User: The target is human probable carboxypeptidase X1 (CPXM1): TGCPPLGLESLRVSDSRLEASSSQSFGLGPHRGRLNIQSGLEDGDLYDGAWCAEEQDADPWFQVDAGHPTRFSGVITQGRNSVWRYDWVTSYKVQFSNDSRTWWGSRNHSSGMDAVFPANSDPETPVLNLLPEPQVARFIRLLPQTWLQGGAPCLRAEILAC

The starting binder is a nanobody: EVQLLESGGGEVQPGGSLRLSCAASGFTFSSYAISWYRQAPGKQREWVSTIYSGGKTNYAESVKGRFTISRDNAKNTLYLQMSSLRAEDTAVYYCARHGYSGSYAFDYWGQGTLVTVKP

Backbone model:
């Protein structure tokens, strides 16, 4: 395996370093967008099993602040672990920043365009995408491009970094 | 357009059985948790049972052991098999689609089907 996980799954990356463009509810907030996090089973609890953007969010993104310049090398995603409703992102782009204001994208060498990474097709199976070129930055964003028809962009993630 | 249409209600004697159906259309049925609720005259709507997107089921204590919720994803249909019916089961029964979180986020309801348990 390449570079180690940054620590979304392990909680080494604290909740305060996770942000998103929007959330359906607190229980689907960015703090729930951690690989392998599991939904609670009780009605009305605050422990759903992914980050989910609002359905009306035209530009959804999930952001991780590594806290310092970090060499990002890959992304692992899962869909929503839920007893309520299955959802998953089916493709996404990746962006980087040093100041959370100016962003640049991961590029697809064959098309000359921003890379679009194939993501998930079910709620649980993790999908690994290595970046075409590792990028040194402080912030990384996942920008869902497509998701389950009739659903919302939902994901859990881990970031690989050296 | 999301639609939920309940059927199968009617009159039954105490101790009898009924099977309710909820026909769903306009959405990916298998991806959603779907519930039965009921409302007796003059009372607040009461949760009866939920079948979750993964197939797990849960029941209100008052119906546990007597009612069985199931779904047929190929037919886009939710069912409630009711047995050992009692007078307190008299109500209009509704199916409801859950939104993204919990029972507090319902986004669509059916029109209801009346169940009457005669004395």
């Amino acid at each position: 395996t390449g570079c180690p996980p940054l620590g979304l799954e392990s909680l080494r990356v604290s909740d305060s370093r996770l942000e998103a463009s929007s959330s359906q509810s607190f229980g689907l907030g960015p703090h729930r967008g951690r690989l392998n996090i599991q939904s609670g089973l009780e009605d009305g609890d605050l422990y759903d099993g992914a980050w989910c953007a609002e359905e009306q969010d035209a530009d959804p993104w999930f952001q991780v602040d590594a806290g310092h310049p970090t060499r990002f090398s890959g992304v692992i995603t899962q869909g929503r672990n839920s007893v309520w409703r299955y959802d998953w992102v089916t493709s996404y782009k990746v962006q980087f920043s040093n100041d959370s204001r100016t962003w640049w994208g991961s590029r697809n060498h064959s098309s000359g365009m921003d890379a679009v990474f194939p993501a998930n097709s079910d709620p649980e199976t993790p999908v690994l995408n290595l970046l075409p070129e590792p990028q040194v930055a402080r912030f990384i964003r996942l920008l869902p491009q497509t998701w389950l028809q009739g659903g919302a962009p939902c994901l859990r993630a881990e970031i690989l970094a050296c | 357009e999301v639609q939920l249409l309940e059927s199968g209600g009617g009159e039954v004697q105490p101790g009898g059985s009924l099977r309710l159906s909820c026909a769903a259309s306009g959405f990916t049925f298998s991806s959603y948790a779907i519930s039965w609720y009921r409302q007796a005259p003059g009372k607040q709507r009461e949760w009866v049972s939920t079948i979750y997107s993964g197939g797990k089921t849960n029941y209100a204590e008052s119906v546990k052991g007597r009612f069985t919720i199931s779904r047929d994803n190929a037919k886009n249909t939710l069912y409630l098999q009711m047995s050992s019916l009692r007078a307190e089961d008299t109500a209009v029964y509704y199916c409801a689609r859950h939104g993204y979180s919990g029972s507090y986020a319902f986004d669509y309801w059916g029109q209801g089907t009346l169940v009457t348990v005669k004395p």

What is the site like?

Reply: It is made of target loops, including an acidic stretch around Asp43 and a run of Val83, Trp84, Arg85 and Tyr86. Numbering is sequential along each chain, without an antibody scheme. All structures and binding outcomes here are computed, not measured. The starting nanobody has no reliable placement on the target.

User: What comes of mutating binder tyrosine 100 to serine, serine 101 to lysine and serine 103 to aspartate?

Reply: Predicted binding is just as poor. These CDR3 mutations leave the placement uncertain, so the start remains the running best.

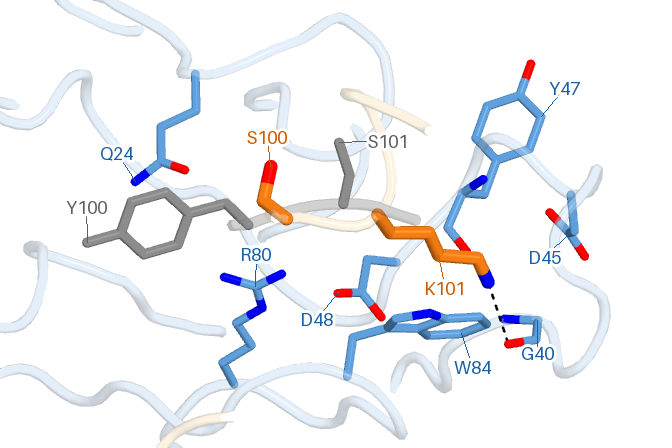
Tyrosine 100 to serine and serine 101 to lysine, old side chains gray and new orange, with target residues including Asp48 and Trp84 in blue. Dashes in these pictures mark polar contacts in a single prediction; only those that persist from model to model count as bonds in the text.

User: And serine 31 to tyrosine?

Reply: Predicted binding stays equally poor. This CDR1 mutation yields no trustworthy contacts to interpret and is dropped.

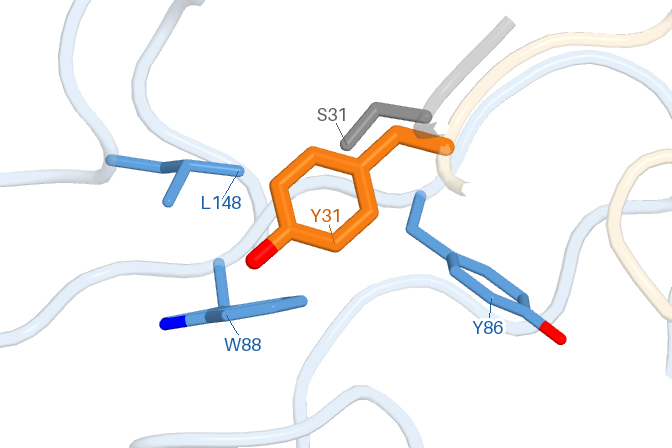
Serine 31 to tyrosine, with target Tyr86, Trp88 and Leu148.

User: What about serine 31 to asparagine, serine 53 to threonine, serine 101 to proline and serine 103 to glycine?

Reply: The modelled interface improves, and this becomes the running best, now with a credible pose. Asn31 lies against target Tyr86, their backbones hydrogen-bonded. In CDR2, Thr53 hydrogen-bonds to the backbone of target Ser82 and Val83 and nestles against Val83, Trp84 and Tyr86. Pro101 meets target Ser25 and Leu28, while Gly103 grazes Trp84. Threonine's methyl and proline's rigidity may help, but no mutation can be credited alone.

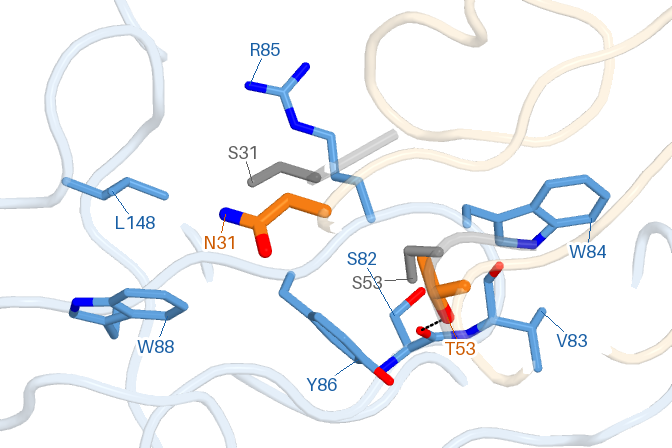
Serine 53 to threonine and serine 31 to asparagine, with target residues including Ser82 through Tyr86.

User: How about serine 30 to threonine, glycine 102 to alanine and glycine 103 to glutamate?

Reply: Predicted affinity is about the same, so the running best stands. Position 30 still brushes target Tyr86, Ala102 skims target Ser25 and Leu46 instead of Trp84, and Glu103 finds no lasting partner. Binder Tyr100 gains hydrogen bonds while Thr53 loses some of its hold, which may cancel out.

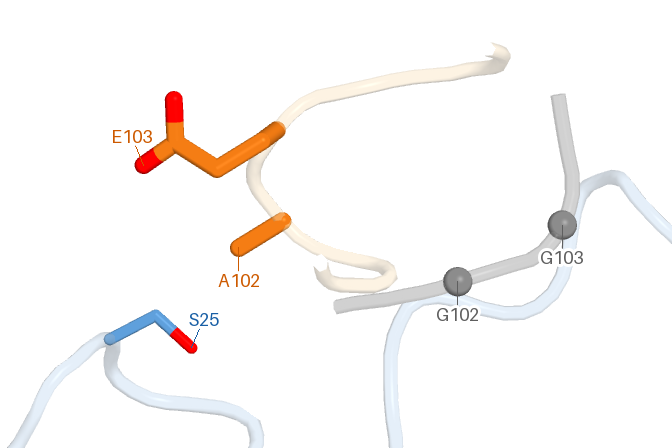
Glycine 102 to alanine and glycine 103 to glutamate, with target Ser25 and the old binder overlaid on the new pose.

User: What of glycine 99 to aspartate, glycine 102 to serine, tyrosine 104 to tryptophan and alanine 105 to serine?

Reply: The modelled interaction gets stronger, and all four CDR3 mutations carry forward. Where Gly99 hardly reached target Arg85, Asp99 forms a salt bridge. The other three have no stable contact, and Tyr104's contact with target Asp43 is gone. The charge pair is a plausible cause, though binder Tyr100 and Pro101 also gain packing.

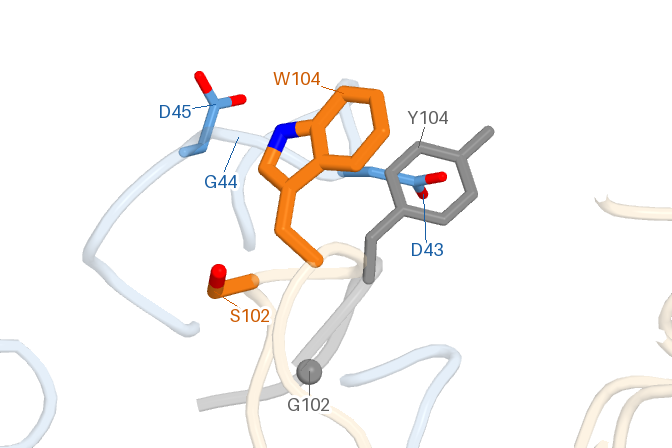
Tyrosine 104 to tryptophan and glycine 102 to serine, with target Asp43, Gly44 and Asp45 and the old binder overlaid on the new pose.

User: And threonine 50 to arginine?

Reply: Predicted affinity is higher, and Arg50 is kept. Threonine at this CDR2 position had no lasting contact, whereas arginine forms a salt bridge with target Asp43 and rests against Trp84. Its length and flat, positive tip appear to suit an acid beside an aromatic ring, outweighing binder Tyr100's lost contact with target Ser25.

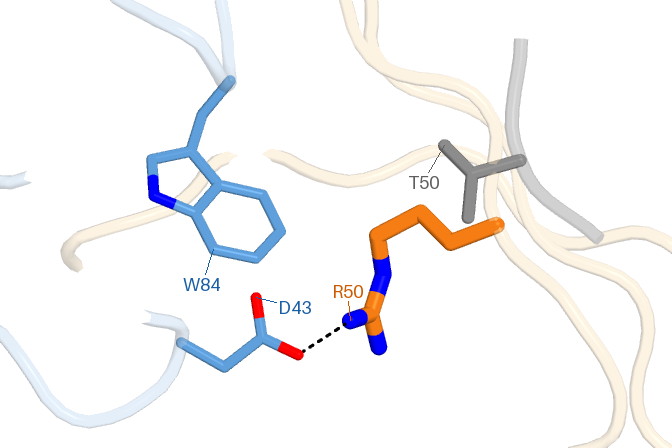
Threonine 50 to arginine, with target Asp43 and Trp84.

User: What happens with asparagine 31 to histidine, serine 102 to threonine and serine 105 to threonine?

Reply: Predicted binding is essentially unchanged, and the variant is set aside. His31 keeps asparagine's contacts with target Tyr86 and adds Trp88 and Leu148. Thr102 only skims the target, and Thr105 stays clear. Binder Thr53 loses its packing against target Trp84, perhaps offsetting the gain.

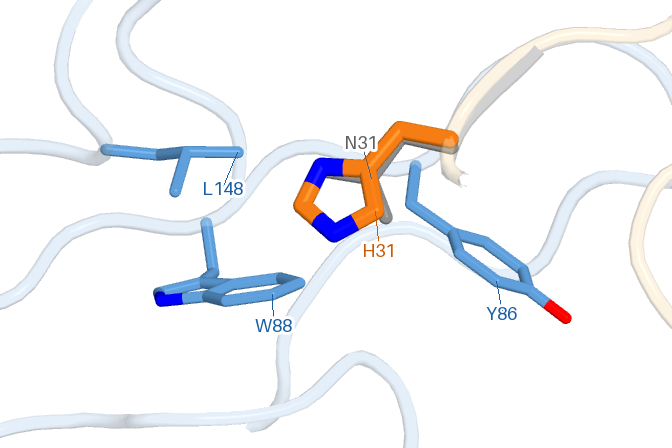
Asparagine 31 to histidine, with target Tyr86, Trp88 and Leu148.

User: Suppose asparagine 31 to histidine comes with glycine 54 to arginine?

Reply: The modelled interface deteriorates slightly, so neither is kept. His31 again reaches target Trp88 and Leu148. Gly54 in CDR2 grazed target Tyr86, and arginine brushes more of the surface, including Leu41 and Val83, without gripping. Its bulk or the loss of glycine's flexibility may cost more than new polar contacts elsewhere return.

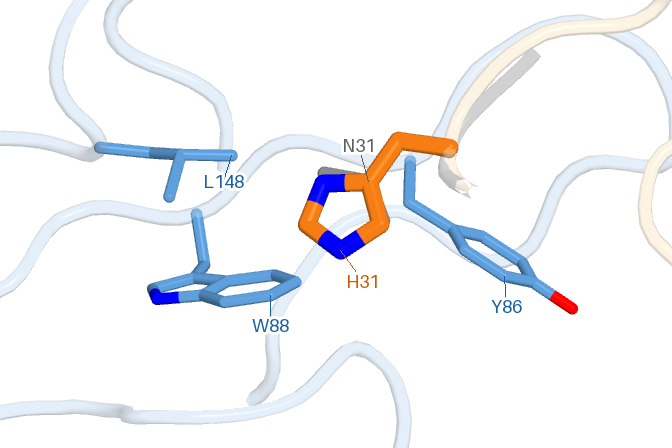
Asparagine 31 to histidine, beside target Tyr86, Trp88 and Leu148.

User: And asparagine 31 to histidine with lysine 56 to arginine, serine 102 to arginine and tryptophan 104 to tyrosine?

Reply: Predicted binding is slightly improved, making this the running best. His31 shows the same wider packing, and Arg56 in CDR2 hydrogen-bonds to the backbone of target Leu41, where lysine had no steady partner. Arg102 stays free, and Tyr104 grazes target Leu46. Since earlier His31 variants brought no gain, Arg56 may be contributing.

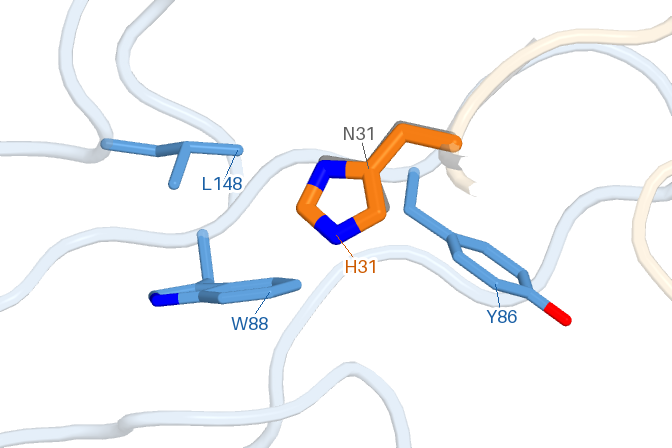
Asparagine 31 to histidine, shown with target Tyr86, Trp88 and Leu148.

User: What about asparagine 58 to lysine, aspartate 99 to glutamate and serine 105 to aspartate?

Reply: Predicted affinity hardly moves, and the running best stays. Lys58 in CDR2 turns a faint contact with target Asp43 into a salt bridge, but Glu99 loses the bridge to target Arg85, and Asp105 has no partner. This looks like an even trade.

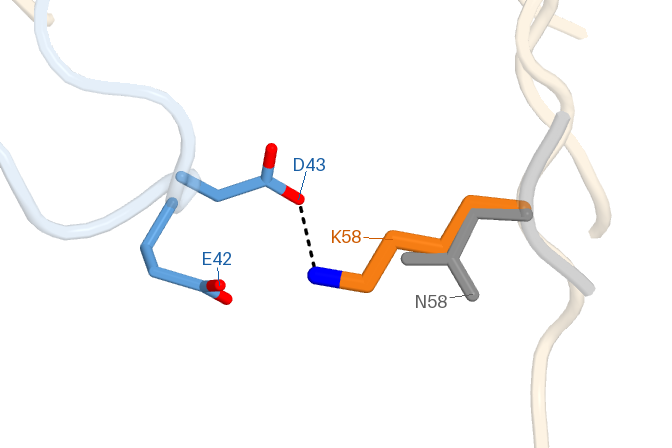
Asparagine 58 to lysine, with target Glu42 and Asp43.

User: How do histidine 31 to glutamine, tyrosine 32 to tryptophan and histidine 98 to tryptophan fare?

Reply: The modelled interaction gets far weaker, and all are discarded. Gln31 holds target Tyr86 but loses Trp88 and Leu148. Trp32 and Trp98 meet target Arg85 and Trp84 respectively, as their predecessors did. Binder Asp99 gains a bridge to target Arg80 but sits near the like-charged Asp48. Asn31 managed with the same contacts as glutamine, so the bulky tryptophans may be disturbing the fit.

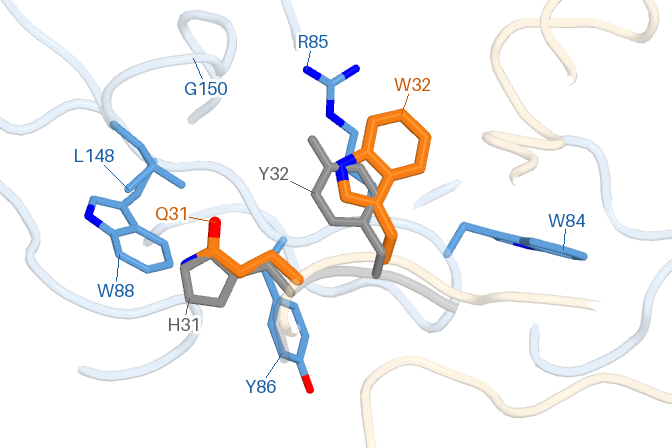
Histidine 31 to glutamine and tyrosine 32 to tryptophan, with target residues including Arg85, Tyr86, Trp88 and Leu148.

User: And asparagine 58 to lysine, histidine 98 to tyrosine and serine 105 to aspartate?

Reply: Predicted affinity is slightly higher, and all three join the running best. Lys58 bridges to target Asp43, this time with binder Asp99 retained, which may explain the gain. Tyr98 in CDR3 lies against target Trp84 as histidine did, and Asp105 remains free.

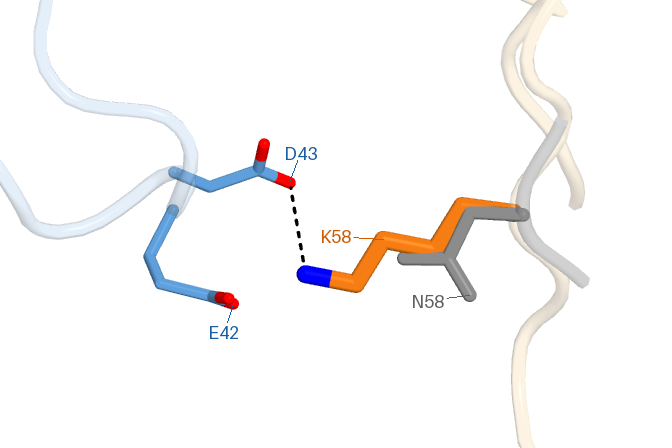
Asparagine 58 to lysine, beside target Glu42 and Asp43.

User: What follows from arginine 56 to lysine, tyrosine 98 to histidine and tyrosine 104 to tryptophan?

Reply: Predicted binding is reduced, so the variant is dropped. Lys56 loses the hydrogen bond to target Leu41, His98 still meets target Trp84, and position 104 has no firm contact either way. The missing bond may matter, though binder Tyr100 also leaves target Trp84 and binder Asp99 nears the like-charged target Glu55.

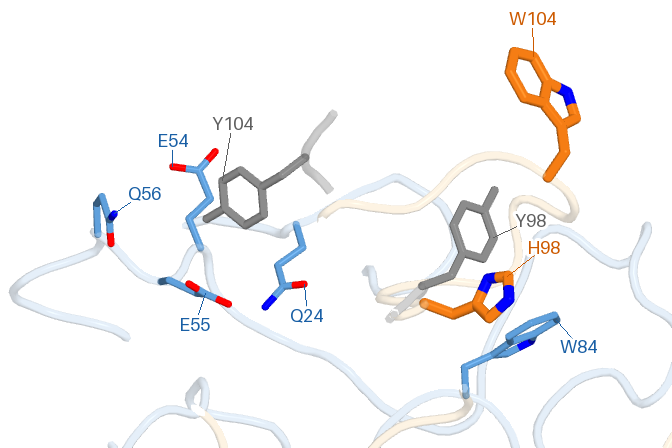
Tyrosine 98 to histidine and tyrosine 104 to tryptophan, with target residues including Glu55 and Trp84.

User: What if tyrosine 98 to histidine comes with aspartate 99 to glutamate and phenylalanine 106 to tyrosine?

Reply: The modelled interaction is about as strong, leaving the running best in place. His98 keeps the contact with target Trp84, and position 106 stays off the interface. Glu99 preserves the bridge to target Arg85 this time, despite approaching Glu55, suggesting that either acid can serve.

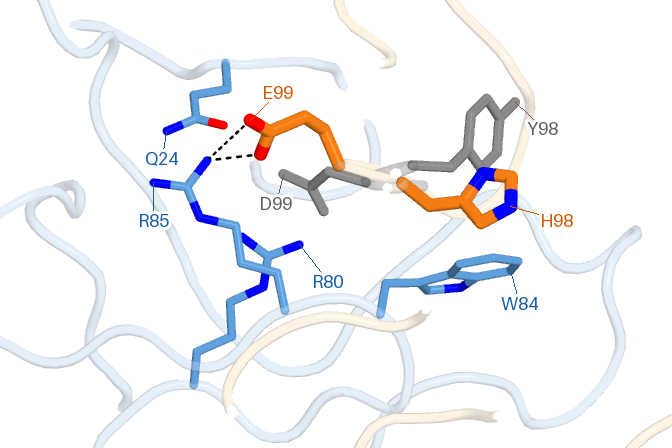
Aspartate 99 to glutamate and tyrosine 98 to histidine, with target Gln24, Arg80, Trp84 and Arg85.

User: And histidine 31 to glutamate?

Reply: Predicted affinity is far lower, so His31 stays. Glutamate retains the contacts with target Tyr86 and Trp88 but loses Leu148. Binder Thr53 also slips off target Trp84, and binder Asp99 loses its bridge to target Arg85. Because neutral Asn31 was tolerated without reaching Leu148, the likelier problem is a negative charge in this largely hydrophobic patch.

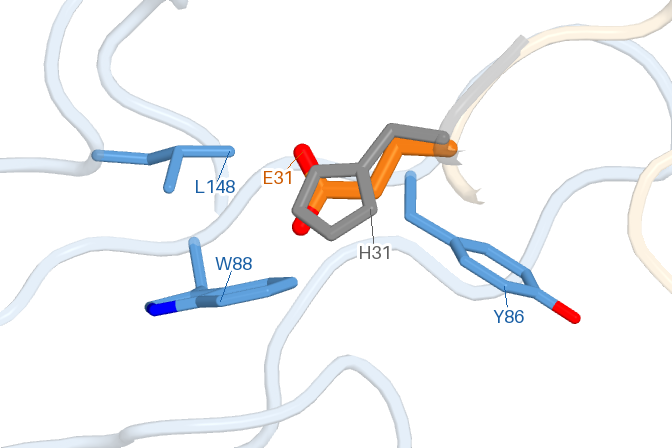
Histidine 31 to glutamate, with target Tyr86, Trp88 and Leu148.

User: Which design is best overall?

Reply: It is the variant that adds Lys58, Tyr98 and Asp105 together: EVQLLESGGGEVQPGGSLRLSCAASGFTFSHYAISWYRQAPGKQREWVSRIYTGGRTKYAESVKGRFTISRDNAKNTLYLQMSSLRAEDTAVYYCARYDYPRGYDFDYWGQGTLVTVKP

Its predicted binding is greatly improved over the start, with moderate confidence in the modelled interface.

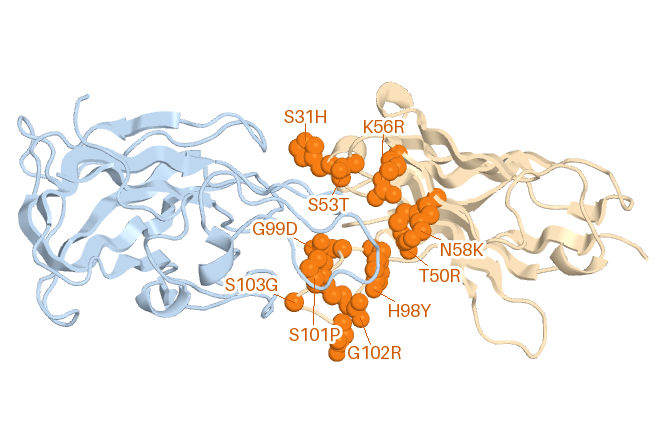
The whole final complex, target pale blue and binder pale orange, with side chains that differ from the start as orange spheres.

User: What does this target want from a binder?

Reply: The predictions favor a grip on the target loop from Ser82 to Tyr86. Binder His31, Ala33 and Thr53 hydrogen-bond to its backbone, while binder Tyr52, Tyr98 and Tyr100 gather around target Trp84. Position 31 suits a neutral side chain such as histidine or asparagine.

They also favor matched charges: an acid at binder 99 for target Arg85, with binder Tyr32 alongside, and long basic side chains at binder 50 and 58 for target Asp43. Arg50 has the clearest support, and binder Arg56 adds a hydrogen bond to the target backbone nearby.

They disfavor glutamate at binder 31 most clearly. With less certainty, since these mutations came in groups, they also argue against arginine at 54, lysine at 56 and paired tryptophans at 32 and 98.